Substitutions in a nanobody against RADIALIS

Target, RADIALIS from Pentapetalae: MASNSISSSSWTTKQNKQFEKALAVYDKDTPDRWQNIARAVGGKSAEEVKRHYEILVEDLNRIESG

Starting nanobody, numbered sequentially along the chain: QVQLVESGGGLVQAGGSLRLSCGASGTSGIPFYMGWYRQASGKQRELVASIFFLGETKYADSVKGRFTISRDNAKNTVYLQMNSLKPEDTAVYYCKARTLIDLERYAYWGQGTQVTVSS

Predicted complex (target, then binder):
């Protein structure tokens, strides 16, 4: 069972699965996209979810540009 | 786990157009990252275009303005529209994907599709 404690900043496998699924559902650029994704993921705020996405994009761009 | 199938390659005259498709299976949606890479004979494989799940794109300078990457989440498919093709675009084009459900973020590759541009 994944912890929703405020002290946890890491993303669990379950949270990442929910994040990817929620991205597919909320795939429009709407004002409440990140809030909706956060609600689906659980244990993360809208700001944390948006930052997670941005960090992943930065990380993968670094890896792929090599 | 993730399988990628490319299609749409072929022989085309310079100035012509082709549209490559990459269908992803083994996941519930389009992977977080999809990219098109190409390898011409005697050269290293190079990034052509990439797209992230929410539509952020990046292009190699050599194809900017001529190639467009896009995706269709409903069809779990990523496309590369190639216009104004030149003989130097001749290469095997590979689809690459990365998912978030693998803790290690393994890259998955398709088998490639040949694009040949004749002068």
């Amino acid at each position: 069972m994944a912890s929703n404690s405020i002290s946890s900043s890491s993303w669990t496998t379950k949270q990442n699965k929910q994040f990817e699924k929620a991205l597919a559902v909320y795939d429009k650029d709407t004002p409440d996209r990140w809030q909706n994704i956060a609600r689906a993921v659980g244990g993360k705020s809208a700001e944390e979810v948006k930052r997670h996405y941005e960090i992943l994009v930065e990380d993968l761009n670094r890896i792929e540009s090599g | 786990q993730v399988q990628l199938v490319e299609s749409g390659g072929g022989l085309v005259q310079a100035g012509g157009s082709l549209r490559l498709s990459c269908g992803a299976s083994g996941t519930s949606g389009i992977p977080f990252y999809m990219g098109w890479y190409r390898q011409a004979s005697g050269k290293q494989r190079e990034l052509v275009a990439s797209i992230f799940f929410l539509g952020e794109t990046k292009y190699a300078d050599s194809v900017k303005g001529r190639f467009t990457i896009s995706r269709d989440n409903a069809k779990n498919t990523v496309y590369l529209q190639m216009n104004s093709l030149k003989p130097e675009d001749t290469a095997v084009y590979y689809c690459k994907a990365r998912t978030l459900i693998d803790l290690e973020r393994y890259a998955y590759w398709g088998q490639g599709t040949q694009v040949t541009v004749s002068s």

All structures and binding outcomes described here were predicted by computation, not measured.

Step 1. The starting binder received F52M, L100V and E104R. F52 in CDR2 had touched target V57, L60 and N61; in CDR3, L100 had touched target F19, E20 and L56, while E104 had no steady partner. The trio was predicted to be advantageous and became the working design. M52 kept target V57 and L60, V100 added target N16 and a backbone hydrogen bond to E20, and R104 met target I63 and formed a salt bridge with D59. Reversing the charge near an acidic target residue plausibly helped, although no substitution was isolated.

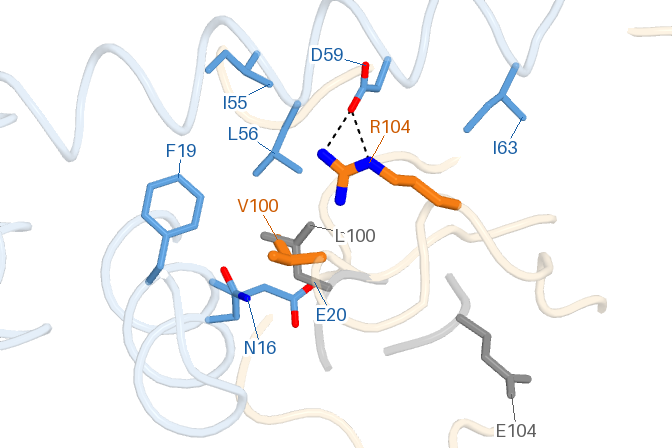
L100V and E104R near target E20, L56, D59 and I63, with old side chains gray, new ones orange and target residues blue. Here and below, any dashes link polar atoms that lie close in one sampled model; the text follows the consensus of the predictions, so the two can differ.

Step 2. F53L and V100G shortened binder side chains that had rested on target L23 and A24, and on target N16, F19, E20 and L56, respectively. The variant ranked about level with the working design, which was kept. In a shifted pose, L53 held only target L23 and G100 grazed target E20. New contacts from binder L54 and E56 may have offset the losses.

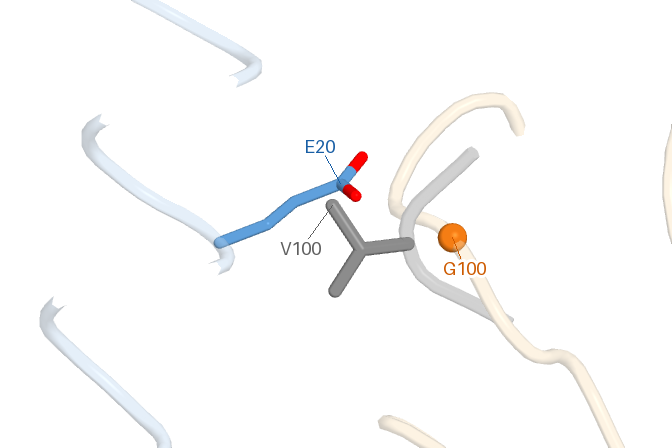
V100G beside target E20, with the old binder laid onto the new pose.

Step 3. I30F, Y33I and L103I were made together. Binder I30 had grazed target E20, Y33 had covered target L60 and E64, and L103 had met target L56, D59 and L60. This variant scored below the working design and was dropped. F30 made only glancing contact, I33 lost target E64, and I103 lost target D59. Either loss could have contributed.

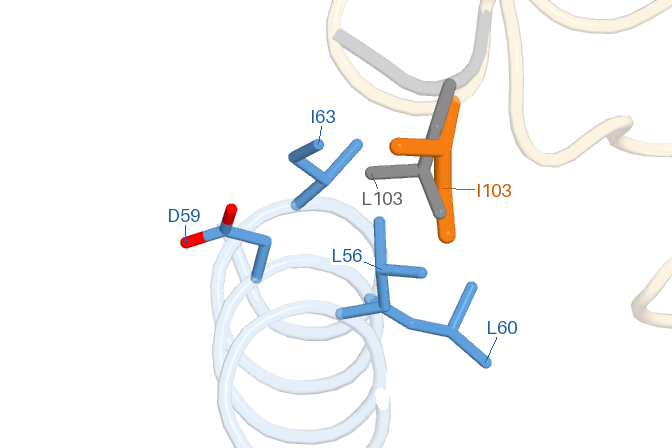
L103I with target L56, D59, L60 and I63.

Step 4. F32M was paired with the reversion V100L. In CDR1, F32 had lain against target L23, Y53, L56, V57 and L60, while V100 had touched target N16, F19, E20 and L56; both had backbone hydrogen bonds to target E20. The pair ranked better and was carried forward. The pose shifted, leaving M32 on target Y53, L56 and L60 and L100 on target E20, while binder I30, F53 and L54 gained contacts. Flexible methionine may have let the neighboring loop residues settle, but its effect was not separated from the reversion.

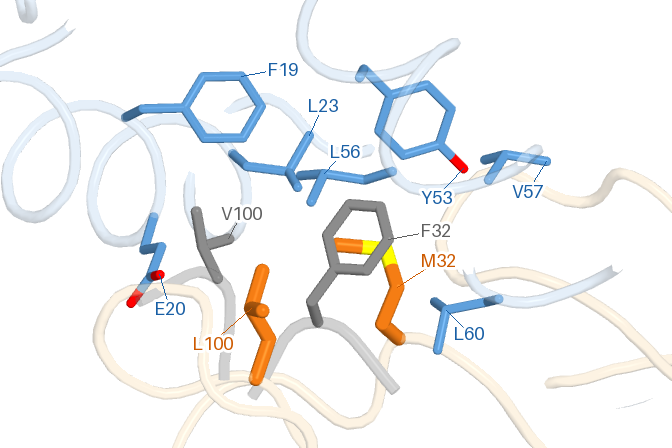
F32M and V100L with target E20, L23, Y53, L56 and L60.

Step 5. E56I replaced a CDR2 glutamate that had leaned on target Y53 and hydrogen-bonded to it. The substitution was predicted to be very damaging and was not kept. I56 found no steady partner. Isoleucine's side chain cannot accept a hydrogen bond from a tyrosine hydroxyl, which probably accounted for much of the cost.

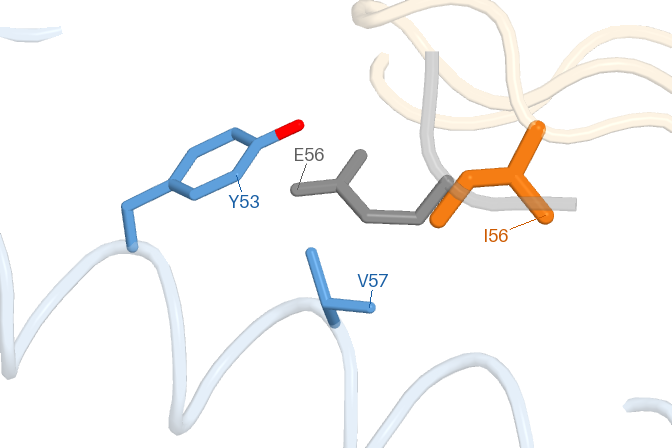
E56I with target Y53 and V57.

Step 6. L54W enlarged a CDR2 residue that had nestled among target L23, D27, R33, W34 and Y53, with a backbone hydrogen bond to Y53. It ranked far worse and was discarded. The binder moved, and W54 lay on target V57, L60 and N61 instead. The indole was probably too large for the site leucine had occupied.

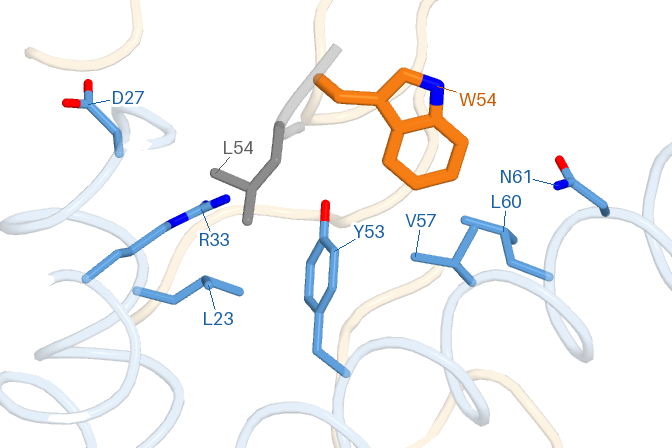
L54W with target L23, D27, R33, Y53, V57, L60 and N61.

Step 7. R98G removed a CDR3 side chain that had contacted target L60 and formed a salt bridge with target E64. The variant scored far below the working design, which stayed in place. No reliable complex was predicted, so new contacts could not be read. Losing both charge pairing and packing was a likely cause, and glycine may also have loosened the loop.

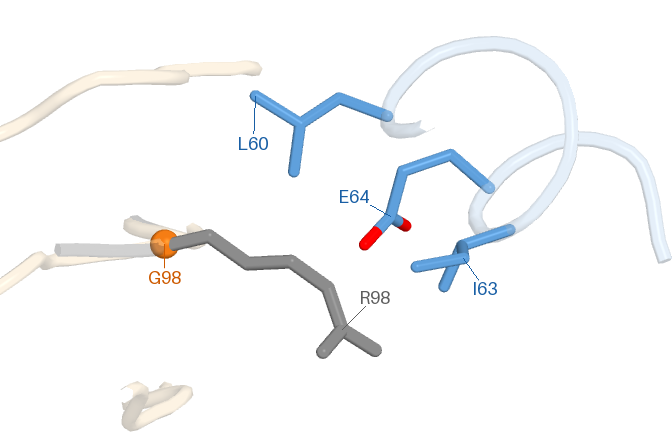
R98G laid onto the earlier design's pose, with target L60, I63 and E64.

Step 8. M32Y, Y33V and L100V were combined. Binder M32 had touched target Y53, L56 and L60, Y33 had touched target E64, and L100 target E20. The combination ranked far worse and was set aside. The binder could not be placed with confidence, and this step alone could not show which substitution was responsible.

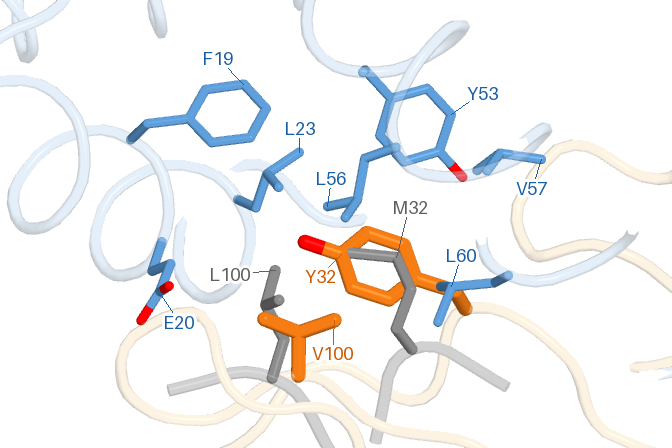
M32Y and L100V with target E20, Y53, L56 and L60.

Step 9. M52H put an imidazole where the binder's methionine had spanned target V57, L60 and N61. It was predicted to be strongly damaging, so methionine stayed. H52 reached only target V57. A polar ring probably suited this largely hydrophobic patch less well than methionine or the original phenylalanine.

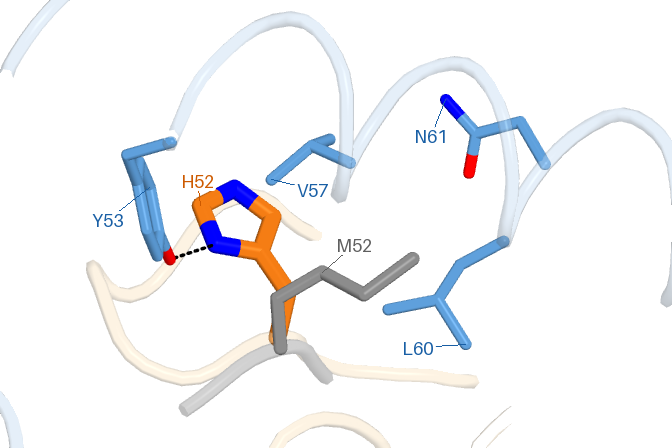
M52H with target Y53, V57, L60 and N61.

Step 10. Y33K and M52W changed the binder's tyrosine on target E64 and its methionine on target V57, L60 and N61. Scoring far below the working design, the pair was dropped. No dependable pose emerged. Lysine could in principle have paired with target E64, but loss of the tyrosine ring, the bulk of tryptophan, or both may have mattered more.

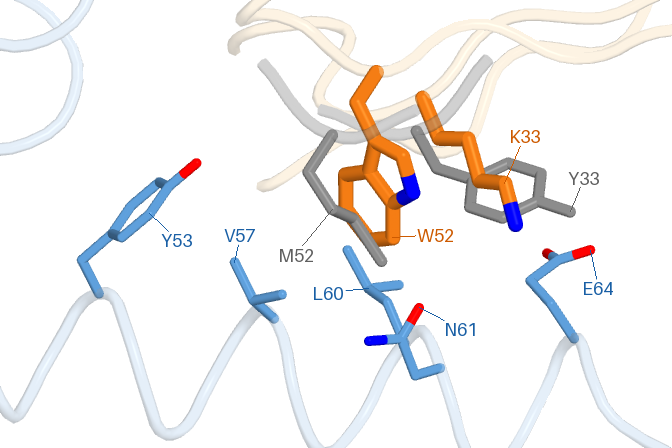
M52W and Y33K with target V57, L60, N61 and E64.

Step 11. Y33N alone exchanged the CDR1 ring lying against target E64 for a small amide. The result ranked far worse and was not retained. Its placement on the target was uncertain. Although tyrosine's contact had looked modest, its ring may have supported the surrounding interface.

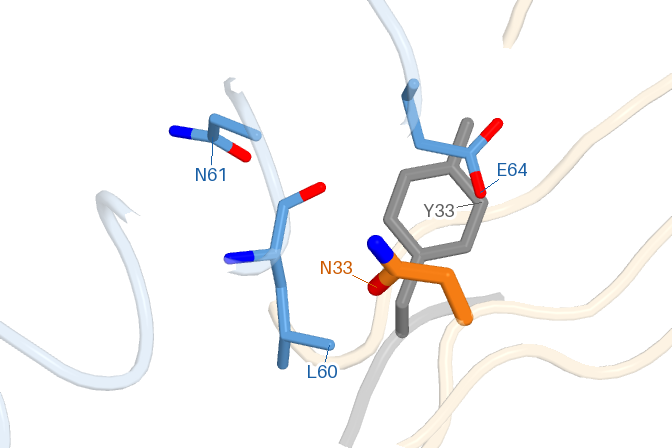
Y33N with target L60, N61 and E64.

Step 12. Y33N was combined with R98Y and I101G. Binder Y33 and R98 had both met target E64, R98 through a salt bridge while also touching target L60, and I101 had only brushed target E20. The set was predicted to be very damaging and was discarded. In a shifted pose, N33 hydrogen-bonded to the backbone of target L60 and Y98 to target E64, while binder M32 left target Y53 and L60. These neutral hydrogen bonds apparently did not make up for the lost salt bridge and packing.

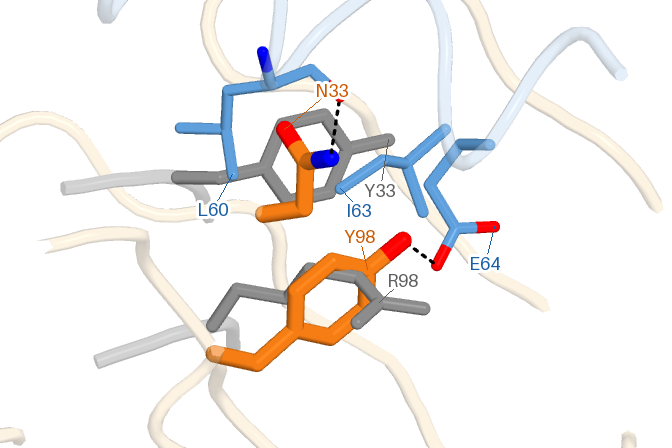
R98Y and Y33N with target L60, I63 and E64.

Step 13. L54V shortened the binder leucine seated among target L23, D27, R33, W34 and Y53. It scored far below the working design, and leucine was retained. V54 touched target D27, D29 and R33 and kept the backbone hydrogen bond, but no longer packed against L23, W34 or Y53. Binder E56 also lost its hold on target Y53. Valine seemed too short to reach the hydrophobic part of the site.

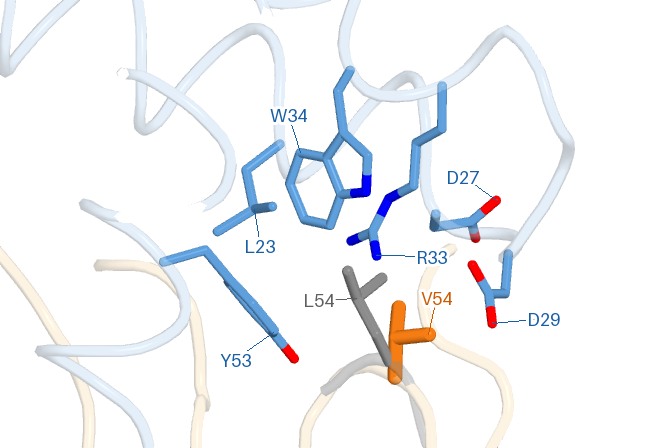
L54V with target L23, D27, D29, R33, W34 and Y53.

Step 14. The binder received M52G, F53Y and L100M. M52 had touched target V57, L60 and N61, F53 target L23, A24 and D27, and L100 target E20. The variant ranked far worse and was dropped. The pose shifted and G52 made no steady contact, although the new tyrosine hydrogen-bonded to the backbone of target L23 and M100 added target F19 and L56. A cost from emptying position 52 would agree with step 9, but was not isolated here.

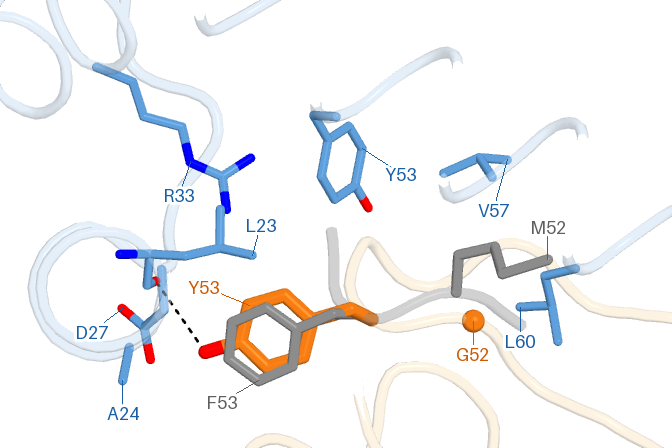
F53Y and M52G with target L23, A24, D27, V57 and L60.

Step 15. M32Y was made alone, at the binder methionine contacting target Y53, L56 and L60. It was predicted to be severely damaging and was not adopted. The prediction gave no trustworthy pose. Since phenylalanine had fitted here in earlier designs, the trouble may have been tyrosine's added hydroxyl in a close, nonpolar setting.

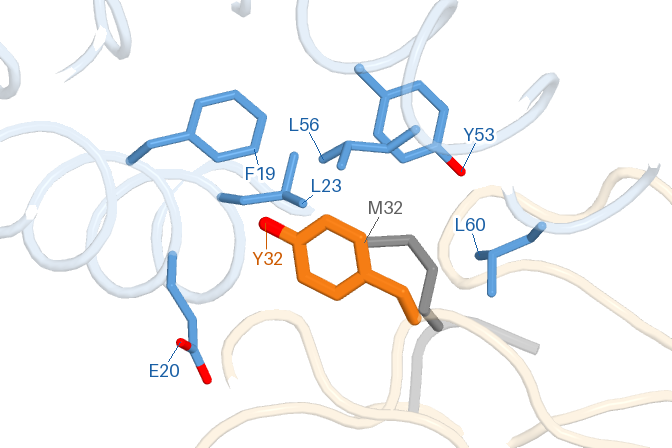
M32Y with target L23, Y53, L56 and L60.

Step 16. L54V was joined by L100Y and D102W. Binder L54 had filled the site around target L23, W34 and Y53, and L100 had touched target E20. D102 in CDR3 had formed a salt bridge with target K17 and a backbone hydrogen bond to target E20. The working design scored far above this variant and was kept. No reliable arrangement was found, and because L54V had been damaging alone, the other two substitutions could not be judged.

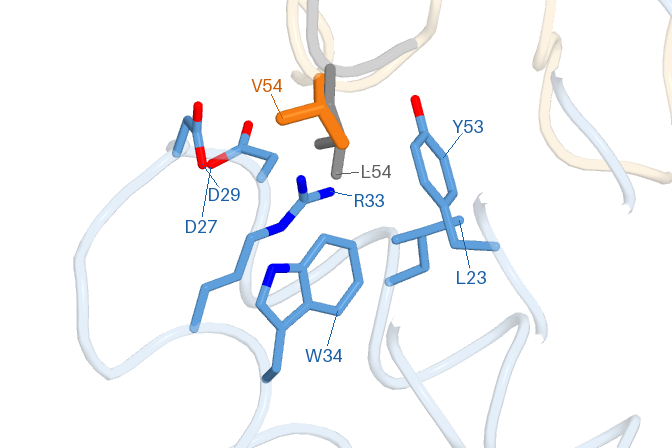
L54V with target L23, D27, R33, W34 and Y53.

Step 17. Y33V placed a small, branched side chain where the binder's tyrosine had met target E64. It ranked far worse and was set aside. V33 still touched target E64, but binder R98 lost its packing against target L60 and E64. This suggested that tyrosine helped position the arginine, a role that would also fit the result for Y33N.

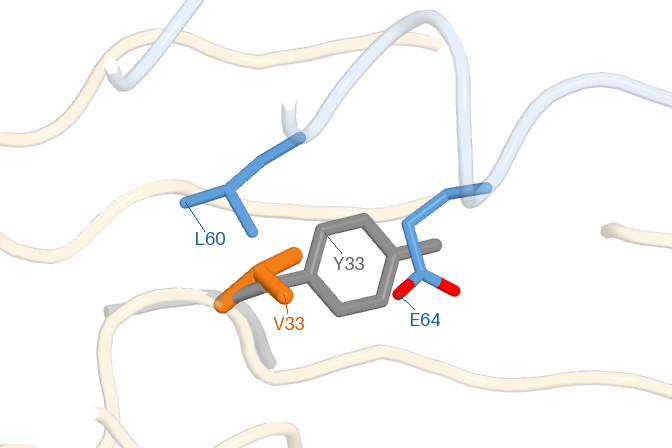
Y33V with target L60 and E64.

Step 18. L103G removed the side chain of a CDR3 residue that had touched target N16 and made a backbone hydrogen bond to target E20. The substitution was predicted to be advantageous and entered the working design. G103 kept the hydrogen bond, and binder D102 gained contact with target T13. The backbone seemed to be the useful part here, and glycine may have let the loop fit more comfortably.

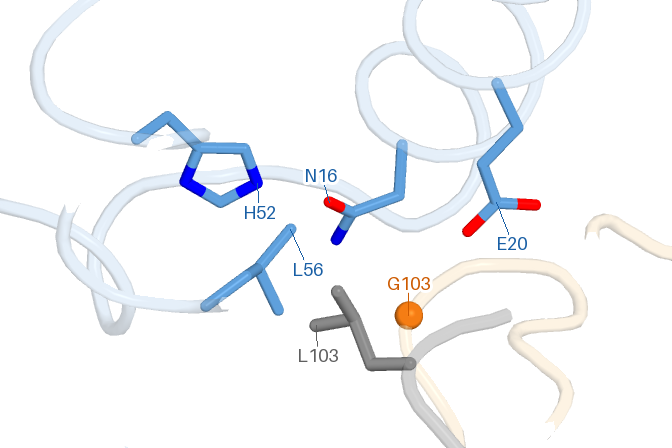
L103G with target N16, E20, H52 and L56.

The best design overall came from step 18 and carried F32M, F52M, L103G and E104R. It ranked far better than the starting nanobody, and its interface was predicted with confidence.

Final nanobody: QVQLVESGGGLVQAGGSLRLSCGASGTSGIPMYMGWYRQASGKQRELVASIMFLGETKYADSVKGRFTISRDNAKNTVYLQMNSLKPEDTAVYYCKARTLIDGRRYAYWGQGTQVTVSS

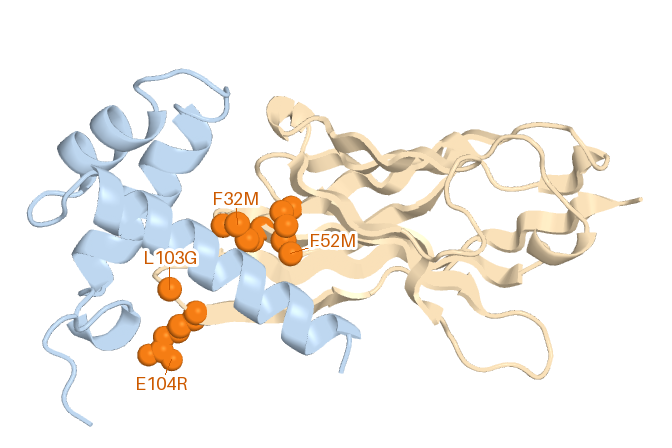
The final complex, with the target pale blue, the binder pale orange and side chains that differ from the start as orange spheres.

The predictions favored a binder that covered the target's hydrophobic helical surface with well-sized nonpolar side chains. Binder position 54 was best served by leucine, reaching target L23, W34 and Y53, with binder F53 alongside on target L23 and A24. Methionines at binder positions 32 and 52 suited the patch formed by target Y53, V57 and L60, although both arrived together with other substitutions. Position 100 appeared less demanding, accepting leucine or valine.

Around this core, the predictions favored specific polar partners. Target E64 was held by binder K96 and R98 through salt bridges, by framework Y37 through a hydrogen bond, and by the ring of Y33. Binder E56 hydrogen-bonded to target Y53, binder D102 paired with target K17, and the backbones of D102 and G103 engaged target E20, with glycine preferred over leucine at 103. The binder changes to avoid, by these predictions, were valine or tryptophan at 54, tyrosine at 32, histidine at 52, small replacements for Y33, and removal of the polar side chains of E56 or R98.